Researcher: The target is a restriction endonuclease domain-containing protein from an unclassified member of the Parcubacteria group, possibly just one domain: MSRRHDQYTIHLMRQGELRTETAAPGGQGMLMRRPSLDLWIHDRVAATVAAQAVGYAAYTNIGGHHSMCLTGSFREVSPDVVICDPESFLVDHVVEVEVEDTIQPDTAQRWLDIARAIQGRGVFWILVQPSAIASARQLCDAAGIAAHIGTWSINGDTITITWPVPLRAAPVRH

The starting design is a 77-residue minibinder: DAATATPNDDGTLTLSFLLGILERNENYVFIIRERDTGDVFFVHVRNVSRLSPSERRDVRIPLDPRRNRSVYVLITD

Structure prediction before any mutation:
């Protein structure tokens, strides 16, 4: 009977070419590496996000430097940007920046770890290229991740962040 | 069903699927979520076989939510 077999939801996604150099979560699989340009763009976008968090205490976890980690149920996580209330230092917003045009499944694993660490106390934001919105939304829906999905773009030296709602307008639960 | 997930008595999960849902030599991921716990499992799969699209394959996934699993499967002849 389909109801007894429906305790799991299953989504199948076609992926782009898997990078043979990227390590899979859990210590199995091949080592994966990001191109140096992608890392540079990623870190610039994350820094731009932190700069736009006017009136907050914003911390970045980029360039191998971890300024603010969150303790989750199972492990510490280091989201790209942690945005705190400047007086209480409670976490109001957490932002992950993705620069790949094809979202890899281990990325969704990382999002799940972050979402679990927040446990609904702050707002989770995921910023992707405009071309990756549908993929990111599909992964969040499939994994049950409550997150706002926005975009970043680069034109010359200018990085533009498009928030789906303003940071201050998103309800924060503490 | 073209893909199903069934818990086993030994604490594992059997993912069963028709090969026809996978285009040959293309990369896919199954995203499997347990409705009650929200636990999520990722099964990366690439079919390089010459087997019929009507063939079924089973993948056995150990359930350990503390490790958040990504499993890689290459389907061969």
């Amino acid at each position: 009977m389909s109801r007894r077999h429906d305790q799991y939801t299953i989504h199948l996604m076609r992926q782009g070419e898997l990078r043979t150099e990227t390590a899979a979560p859990g210590g199995q699989g091949m080592l994966m590496r990001r191109p140096s340009l992608d890392l540079w763009i990623h870190d610039r976008v994350a820094a731009t996000v932190a700069a736009q968090a006017v009136g907050y205490a914003a911390y970045t976890n980029i360039g191998g430097h971890h300024s603010m980690c969150l303790t989750g149920s199972f492990r510490e996580v280091s989201p790209d940007v942690v945005i705190c209330d400047p007086e209480s230092f409670l976490v109001d917003h957490v932002v992950e920046v993705e620069v790949e045009d094809t979202i890899q499944p281990d990325t969704a694993q990382r999002w799940l770890d972050i979402a679990r660490a927040i446990q609904g106390r702050g707002v989770f934001w995921i910023l992707v290229q405009p071309s990756a919105i549908a993929s990111a939304r599909q992964l969040c829906d499939a994994a049950g991740i409550a997150a706002h999905i926005g975009t970043w773009s680069i034109n010359g030296d200018t990085i533009t962040i498009t928030w789906p709602v303003p940071l201050r307008a998103a309800p924060v639960r503490h | 069903d073209a893909a199903t997930a069934t818990p086993n008595d030994d604490g594992t999960l059997t993912l069963s699927f028709l090969l026809g849902i996978l285009e040959r030599n293309e990369n896919y991921v199954f995203i499997i979520r347990e409705r009650d716990t929200g636990d999520v499992f990722f099964v990366h799969v690439r079919n390089v076989s010459r087997l019929s699209p009507s063939e079924r394959r089973d993948v056995r996934i150990p359930l350990d939510p503390r490790r958040n699993r990504s499993v890689y499967v290459l389907i061969t002849d």

Where does it sit?

Modeller: The structures here are computed, and every verdict on binding is a prediction from a modelled interface, not a measurement. The binder's third strand pairs with a target strand: binder V29, I31 and R33 make backbone hydrogen bonds to target M13, H11 and T9. Binder side chains cover target Y8, I10 and L12, while the fourth strand meets the target's helical residues P105, A108, L112 and A143.

Researcher: What do the binder swaps L22K+F30L+I31L do?

Modeller: This mutant is a much poorer predicted binder, with no reliable placement on the target. Originally, loop residue L22 touches target L12, F30 covers target I10 and L12, and I31 reaches target M13, L139 and A142. Adding charge and reshaping this hydrophobic surface may spoil the fit, but no single swap can be blamed.

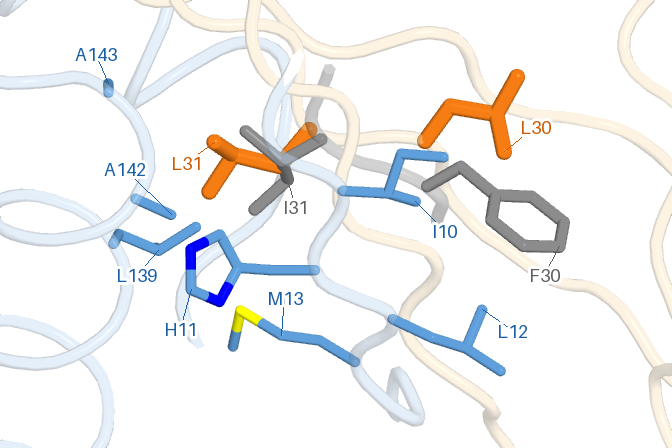
I31L and F30L overlaid on the earlier pose near target I10, L12 and M13, with old side chains gray, new ones orange and target residues blue. Each close-up shows one of several predicted models, with close polar atoms joined by dashes; a bond that most other predictions lack is treated as absent in the text.

Researcher: And A5N+Y28H+R66K?

Modeller: Together they are predicted to diminish binding sharply. Beforehand, A5 on the first strand lies against target Y8 and I10, Y28 against target L12 and R14, and loop residue R66 against target F74. The mutant cannot be placed with confidence. Polar asparagine may suit that greasy patch badly.

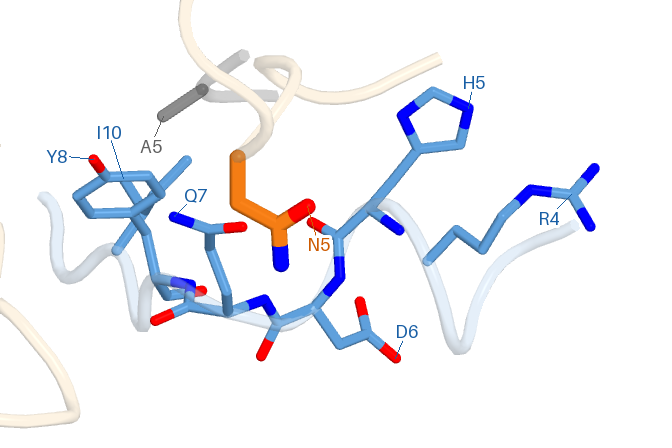
A5N overlaid on the earlier pose, beside target Y8 and I10.

Researcher: How about A3L+I31V?

Modeller: Predicted binding is about unchanged, though the binder shifts. Leucine at position 3 only grazes target I10, where alanine packed. V31 keeps the backbone bond to target H11 and touches M13 and A142, but no longer L139. A smaller hydrophobic side chain seems tolerable there. The starting design remains the current lead.

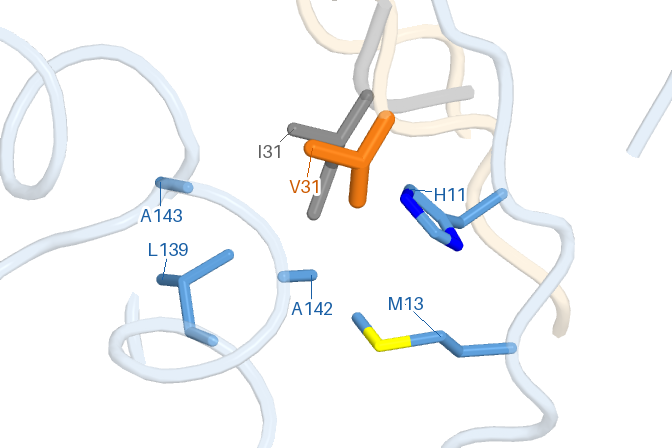
I31V among target H11, M13, L139 and A142.

Researcher: What happens with L13A+F42Y?

Modeller: That makes a far poorer predicted binder, without a dependable pose. In the current lead, L13 on the second strand meets target Y8, and F42 on the fourth meets target A108. Alanine removes hydrophobic bulk and tyrosine adds a hydroxyl near a nonpolar contact; either could be responsible.

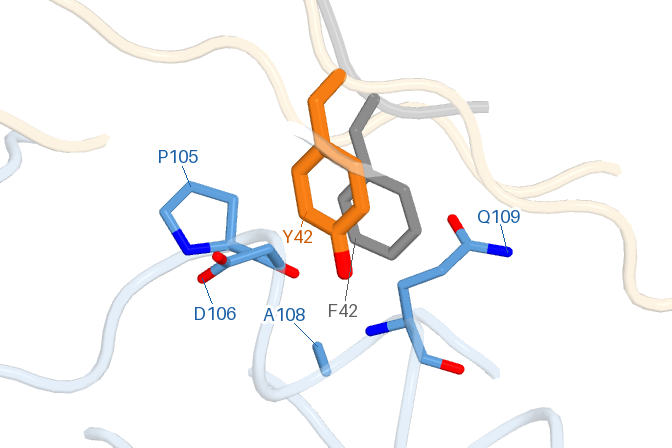
F42Y superimposed on the earlier pose, near target A108 and Q109.

Researcher: And V40I alone?

Modeller: It leaves predicted binding much the same and is not kept. Both side chains rest on target L112 and A143, so the extra carbon finds no new partner. Nearby, binder V29 gains contact with target M13 while binder I31 loses it.

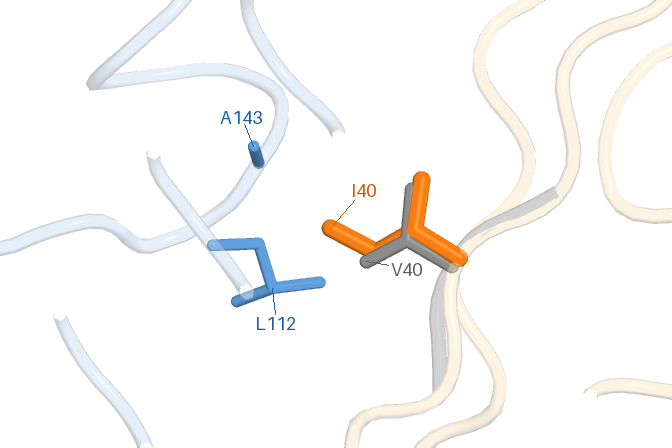
V40I beside target L112 and A143.

Researcher: What about E34N+H44Y+N68R?

Modeller: This set is predicted to boost binding greatly and becomes the current lead. On the fourth strand, histidine simply touched target P105; tyrosine also hydrogen-bonds to that residue's backbone and reaches target Q15. N34 stays against target Y8, and loop position 68 has no lasting contact before or after. Binder P65 and Y72 pick up target F74 and P105, respectively, although binder D39 loses its salt bridge to target R116. Tyrosine's reach plausibly helps, but the swaps share the credit.

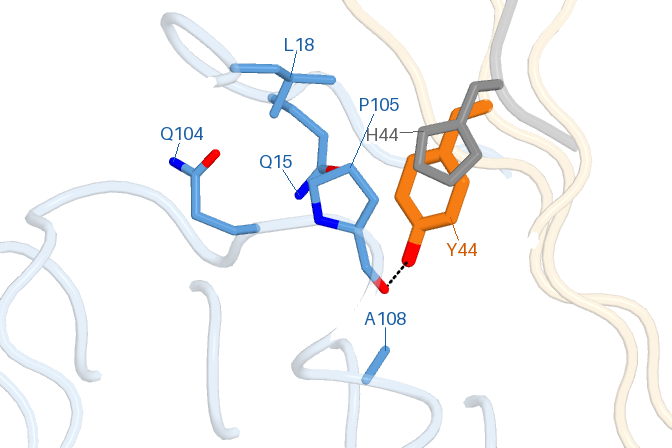
H44Y with target Q15, P105 and A108.

Researcher: From there, F42D+Y72L?

Modeller: The mutant is a much poorer predicted binder. The two rings lay against target A108 and P105, respectively; neither replacement holds a contact, and the binder moves. This helix appears to favor broad nonpolar partners.

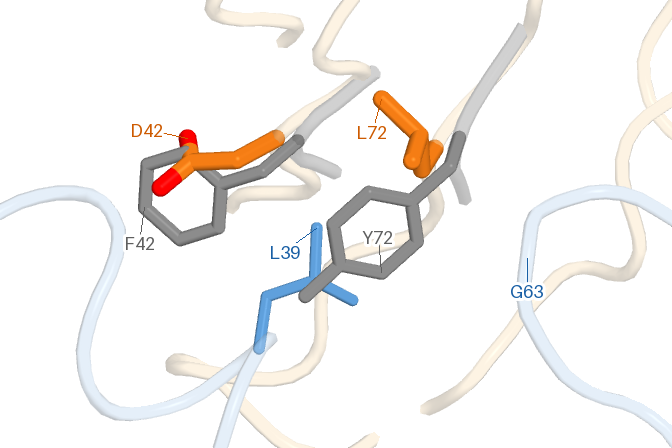
Y72L and F42D, with the old binder overlaid on the new pose and target L39 and G63 drawn.

Researcher: How does L13V+I31S fare?

Modeller: It is predicted to diminish binding severely, and no convincing pose emerges. Valine shortens the side chain that met target Y8. Serine puts a small polar group where isoleucine nestled among target M13, L139, A142 and A143. Lost hydrophobic packing is a likely cause at either site.

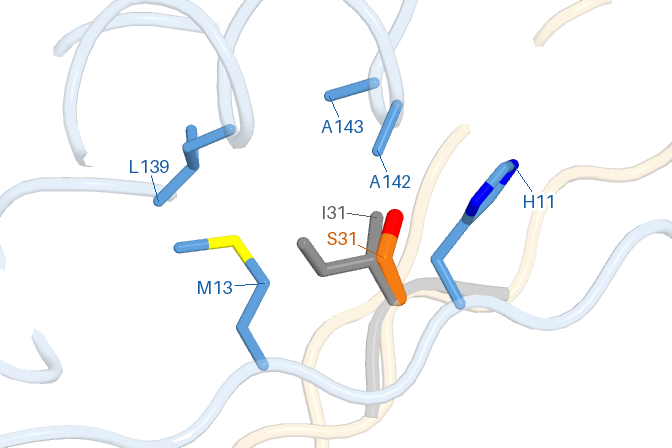
I31S overlaid on the earlier pose, among target M13, L139, A142 and A143.

Researcher: And E26W+D36Y+Y44I?

Modeller: That is a poorer predicted binder. In the loops, W26 trades a salt bridge with target R14 for packing against R14, G16 and E17, and Y36 makes fuller contact with target Q7. I44 only brushes target P105, losing tyrosine's hydrogen bond and its reach to Q15. The added packing apparently cannot repay those losses.

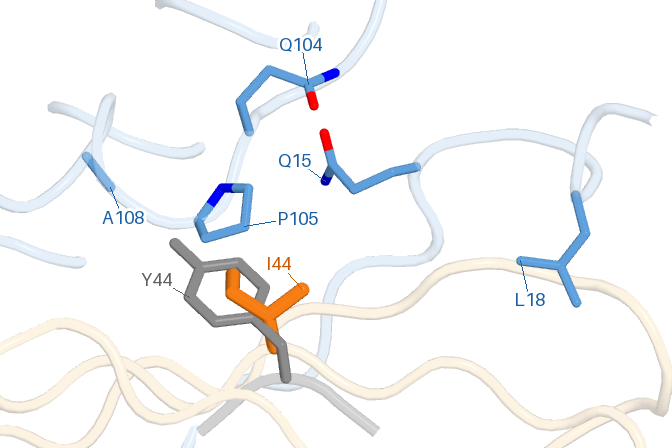
Y44I near target Q15 and P105.

Researcher: What comes of L15F+Y28R+R33L?

Modeller: These swaps are predicted to diminish binding greatly, leaving the pose uncertain. Previously, L15 skimmed target I10, Y28 covered target L12 and R14, and R33 touched target A143 while pairing with T9. Arginine at 28 might repel target R14, though the other swaps could matter as much.

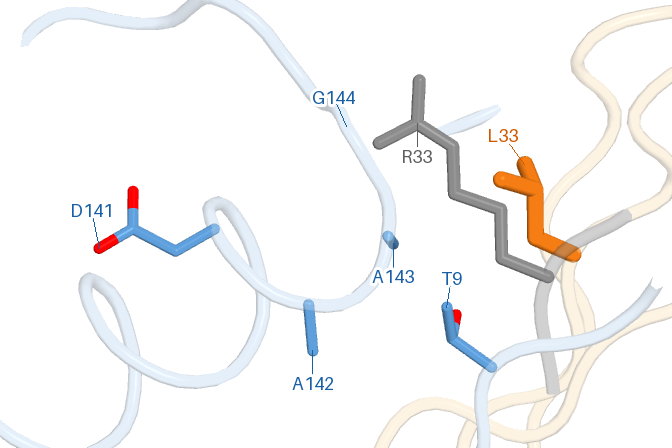
R33L superimposed on the earlier pose, near target T9 and A143.

Researcher: And T4S?

Modeller: It gives a better predicted binder and is carried into the current lead. Serine drops a methyl group from the first strand, yet both residues only graze target I10. The contacts do not explain the gain.

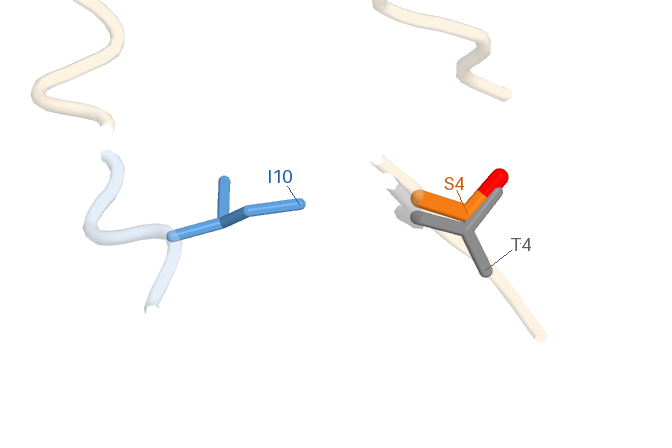
T4S beside target I10.

Researcher: What does E26H+S70I do?

Modeller: The pair is predicted to diminish binding. H26 hydrogen-bonds to target R14 and lies against it, but the salt bridge is gone. In another loop, I70 packs against target P105 and D106, where serine hardly touched the helix. Both mutants that replace E26 fall behind, suggesting its charge matters, although neither isolates it.

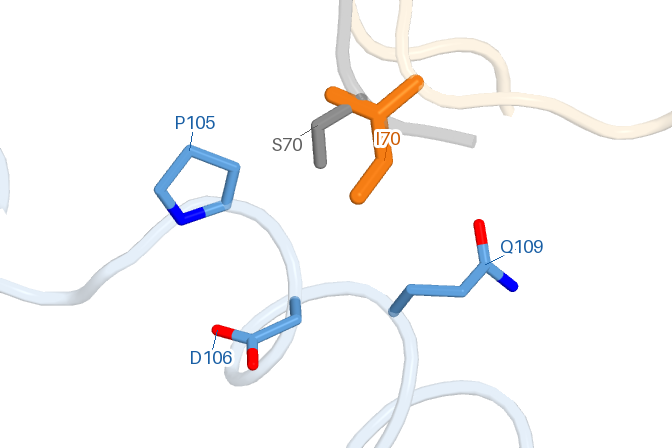
S70I with target P105, D106 and Q109.

Researcher: How about E23R+N27F+Y28H?

Modeller: This mutant is a poorer predicted binder. Loop position 23 goes from a salt bridge with target R14 to a positive charge beside it, which is probably unfavorable. F27 keeps the backbone bond to target Q15 but loses asparagine's hydrogen bond to the G16 backbone. H28 still meets target L12 and R14, as tyrosine did.

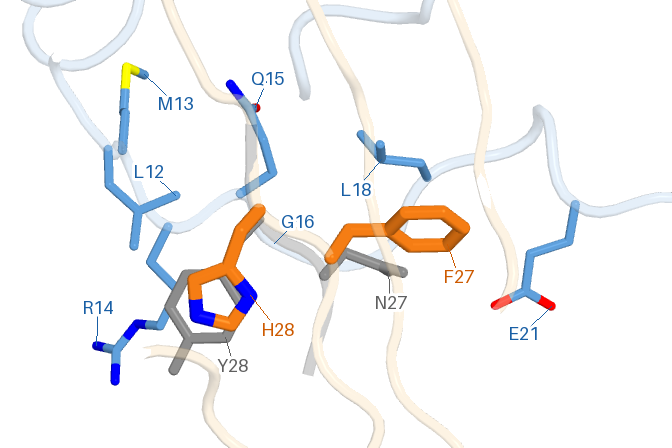
N27F and Y28H near target L12, R14, Q15 and G16.

Researcher: And A3V+P7Q+N34H?

Modeller: Predicted binding holds roughly level, so the current lead stays. V3 touches target I10 as alanine did. Binder Q7 replaces proline's packing on target Y8 with a hydrogen bond, while H34 stays against that ring but gives up asparagine's hydrogen bond to it. The changes may offset one another.

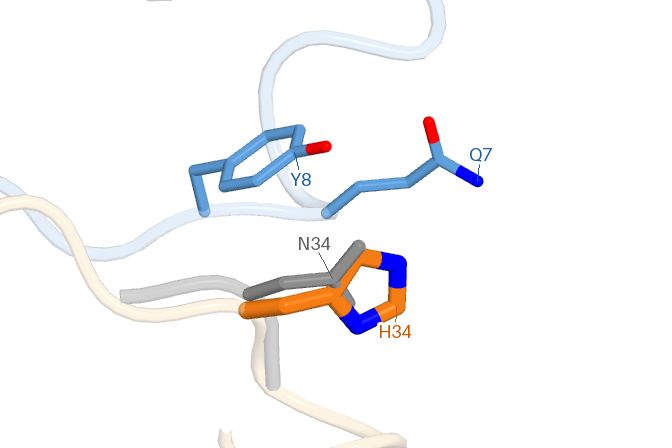
N34H beside target Q7 and Y8.

Researcher: What about R68E?

Modeller: On its own it is predicted to diminish binding sharply. Neither residue makes a persistent target contact. Elsewhere, binder V29 loses target M13, and binder F42 gains target Q109 and L112. These contacts do not account for so large a drop, and simple attraction to nearby target R116 would have suggested the opposite.

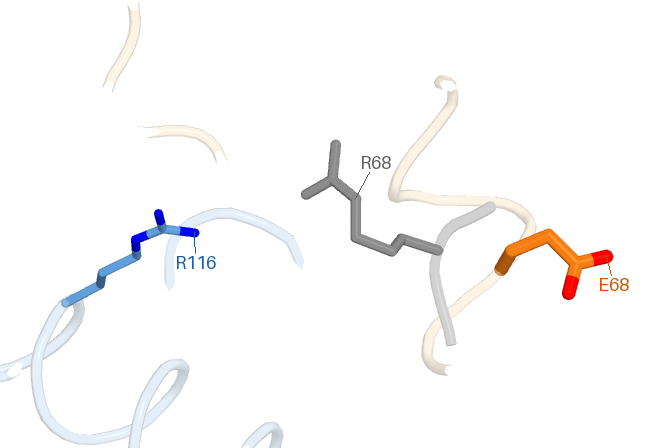
R68E with target R116.

Researcher: How does L15I+E23M compare?

Modeller: It is a far poorer predicted binder. I15, on the second strand, meets target I10 more fully than leucine did, but M23 loses the salt bridge to target R14 and finds no replacement. Binder R66 also leaves target F74. As with E23R, removing the acid is a plausible cause, though again other changes accompany it.

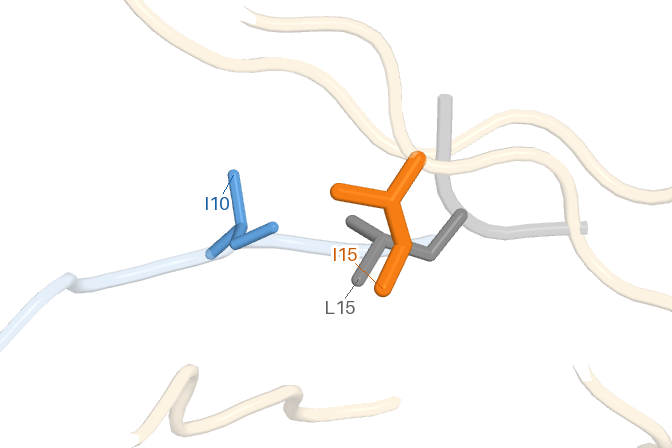
L15I beside target I10.

Researcher: And L63R+S70P?

Modeller: These loop swaps are predicted to boost binding, and both are kept. Position 63 only brushes target Y8 with either side chain. P70 settles against target P105, which serine scarcely reached, and binder R33 regains target G144. Proline may also stiffen its loop, but its effect cannot be separated from that of L63R.

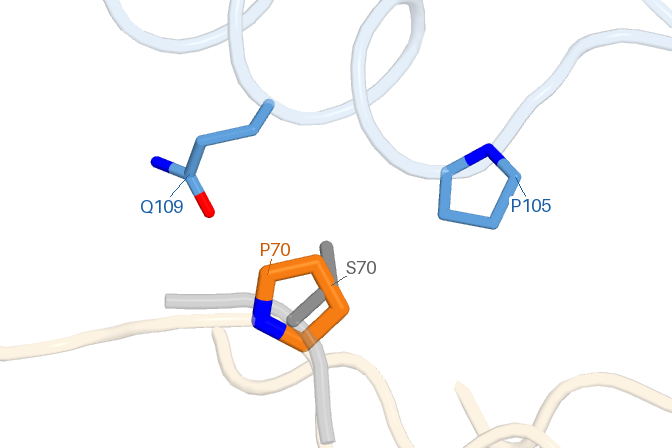
S70P near target P105 and Q109.

Researcher: Which design comes out best overall?

Modeller: The one carrying T4S+E34N+H44Y+L63R+N68R+S70P, a far better predicted binder than the start, with a confidently modelled interface: DAASATPNDDGTLTLSFLLGILERNENYVFIIRNRDTGDVFFVYVRNVSRLSPSERRDVRIPRDPRRRRPVYVLITD

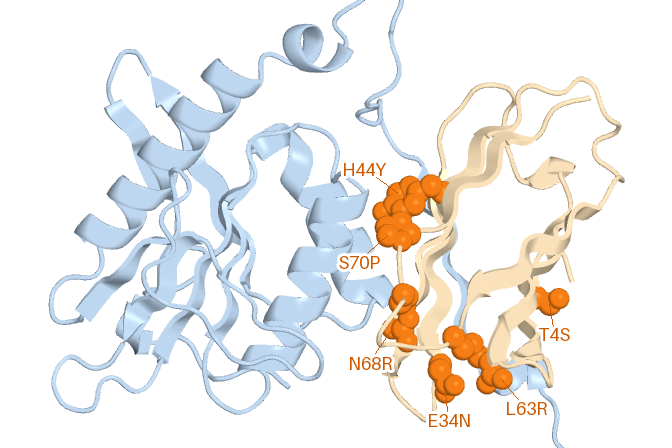
The whole final complex, with the target pale blue, the binder pale orange and side chains that differ from the start as orange spheres.

Researcher: So what does this target want from a binder?

Modeller: The predictions favor a strand paired with the target's through binder positions 29, 31 and 33, surrounded by nonpolar side chains. Binder A5, L13, L22 and F30 cover target Y8, I10 and L12. Isoleucine or valine serves at position 31, facing target M13 and A142, and at 40, facing target L112 and A143.

Against the helix bearing target P105 and A108, they favor rings: aromatic F42, Y44 and Y72, with proline at 70. Around target R14 they favor acids at binder positions 23 and 26. Serine is preferred to threonine at 4, and arginine strongly to glutamate at 68, for reasons the contacts leave open.

They argue against shrinking L13, putting polar or charged groups into the hydrophobic patches, and trading the R14 salt bridges for extra packing. Most of those warnings come from combined swaps, so they are less certain for any one position.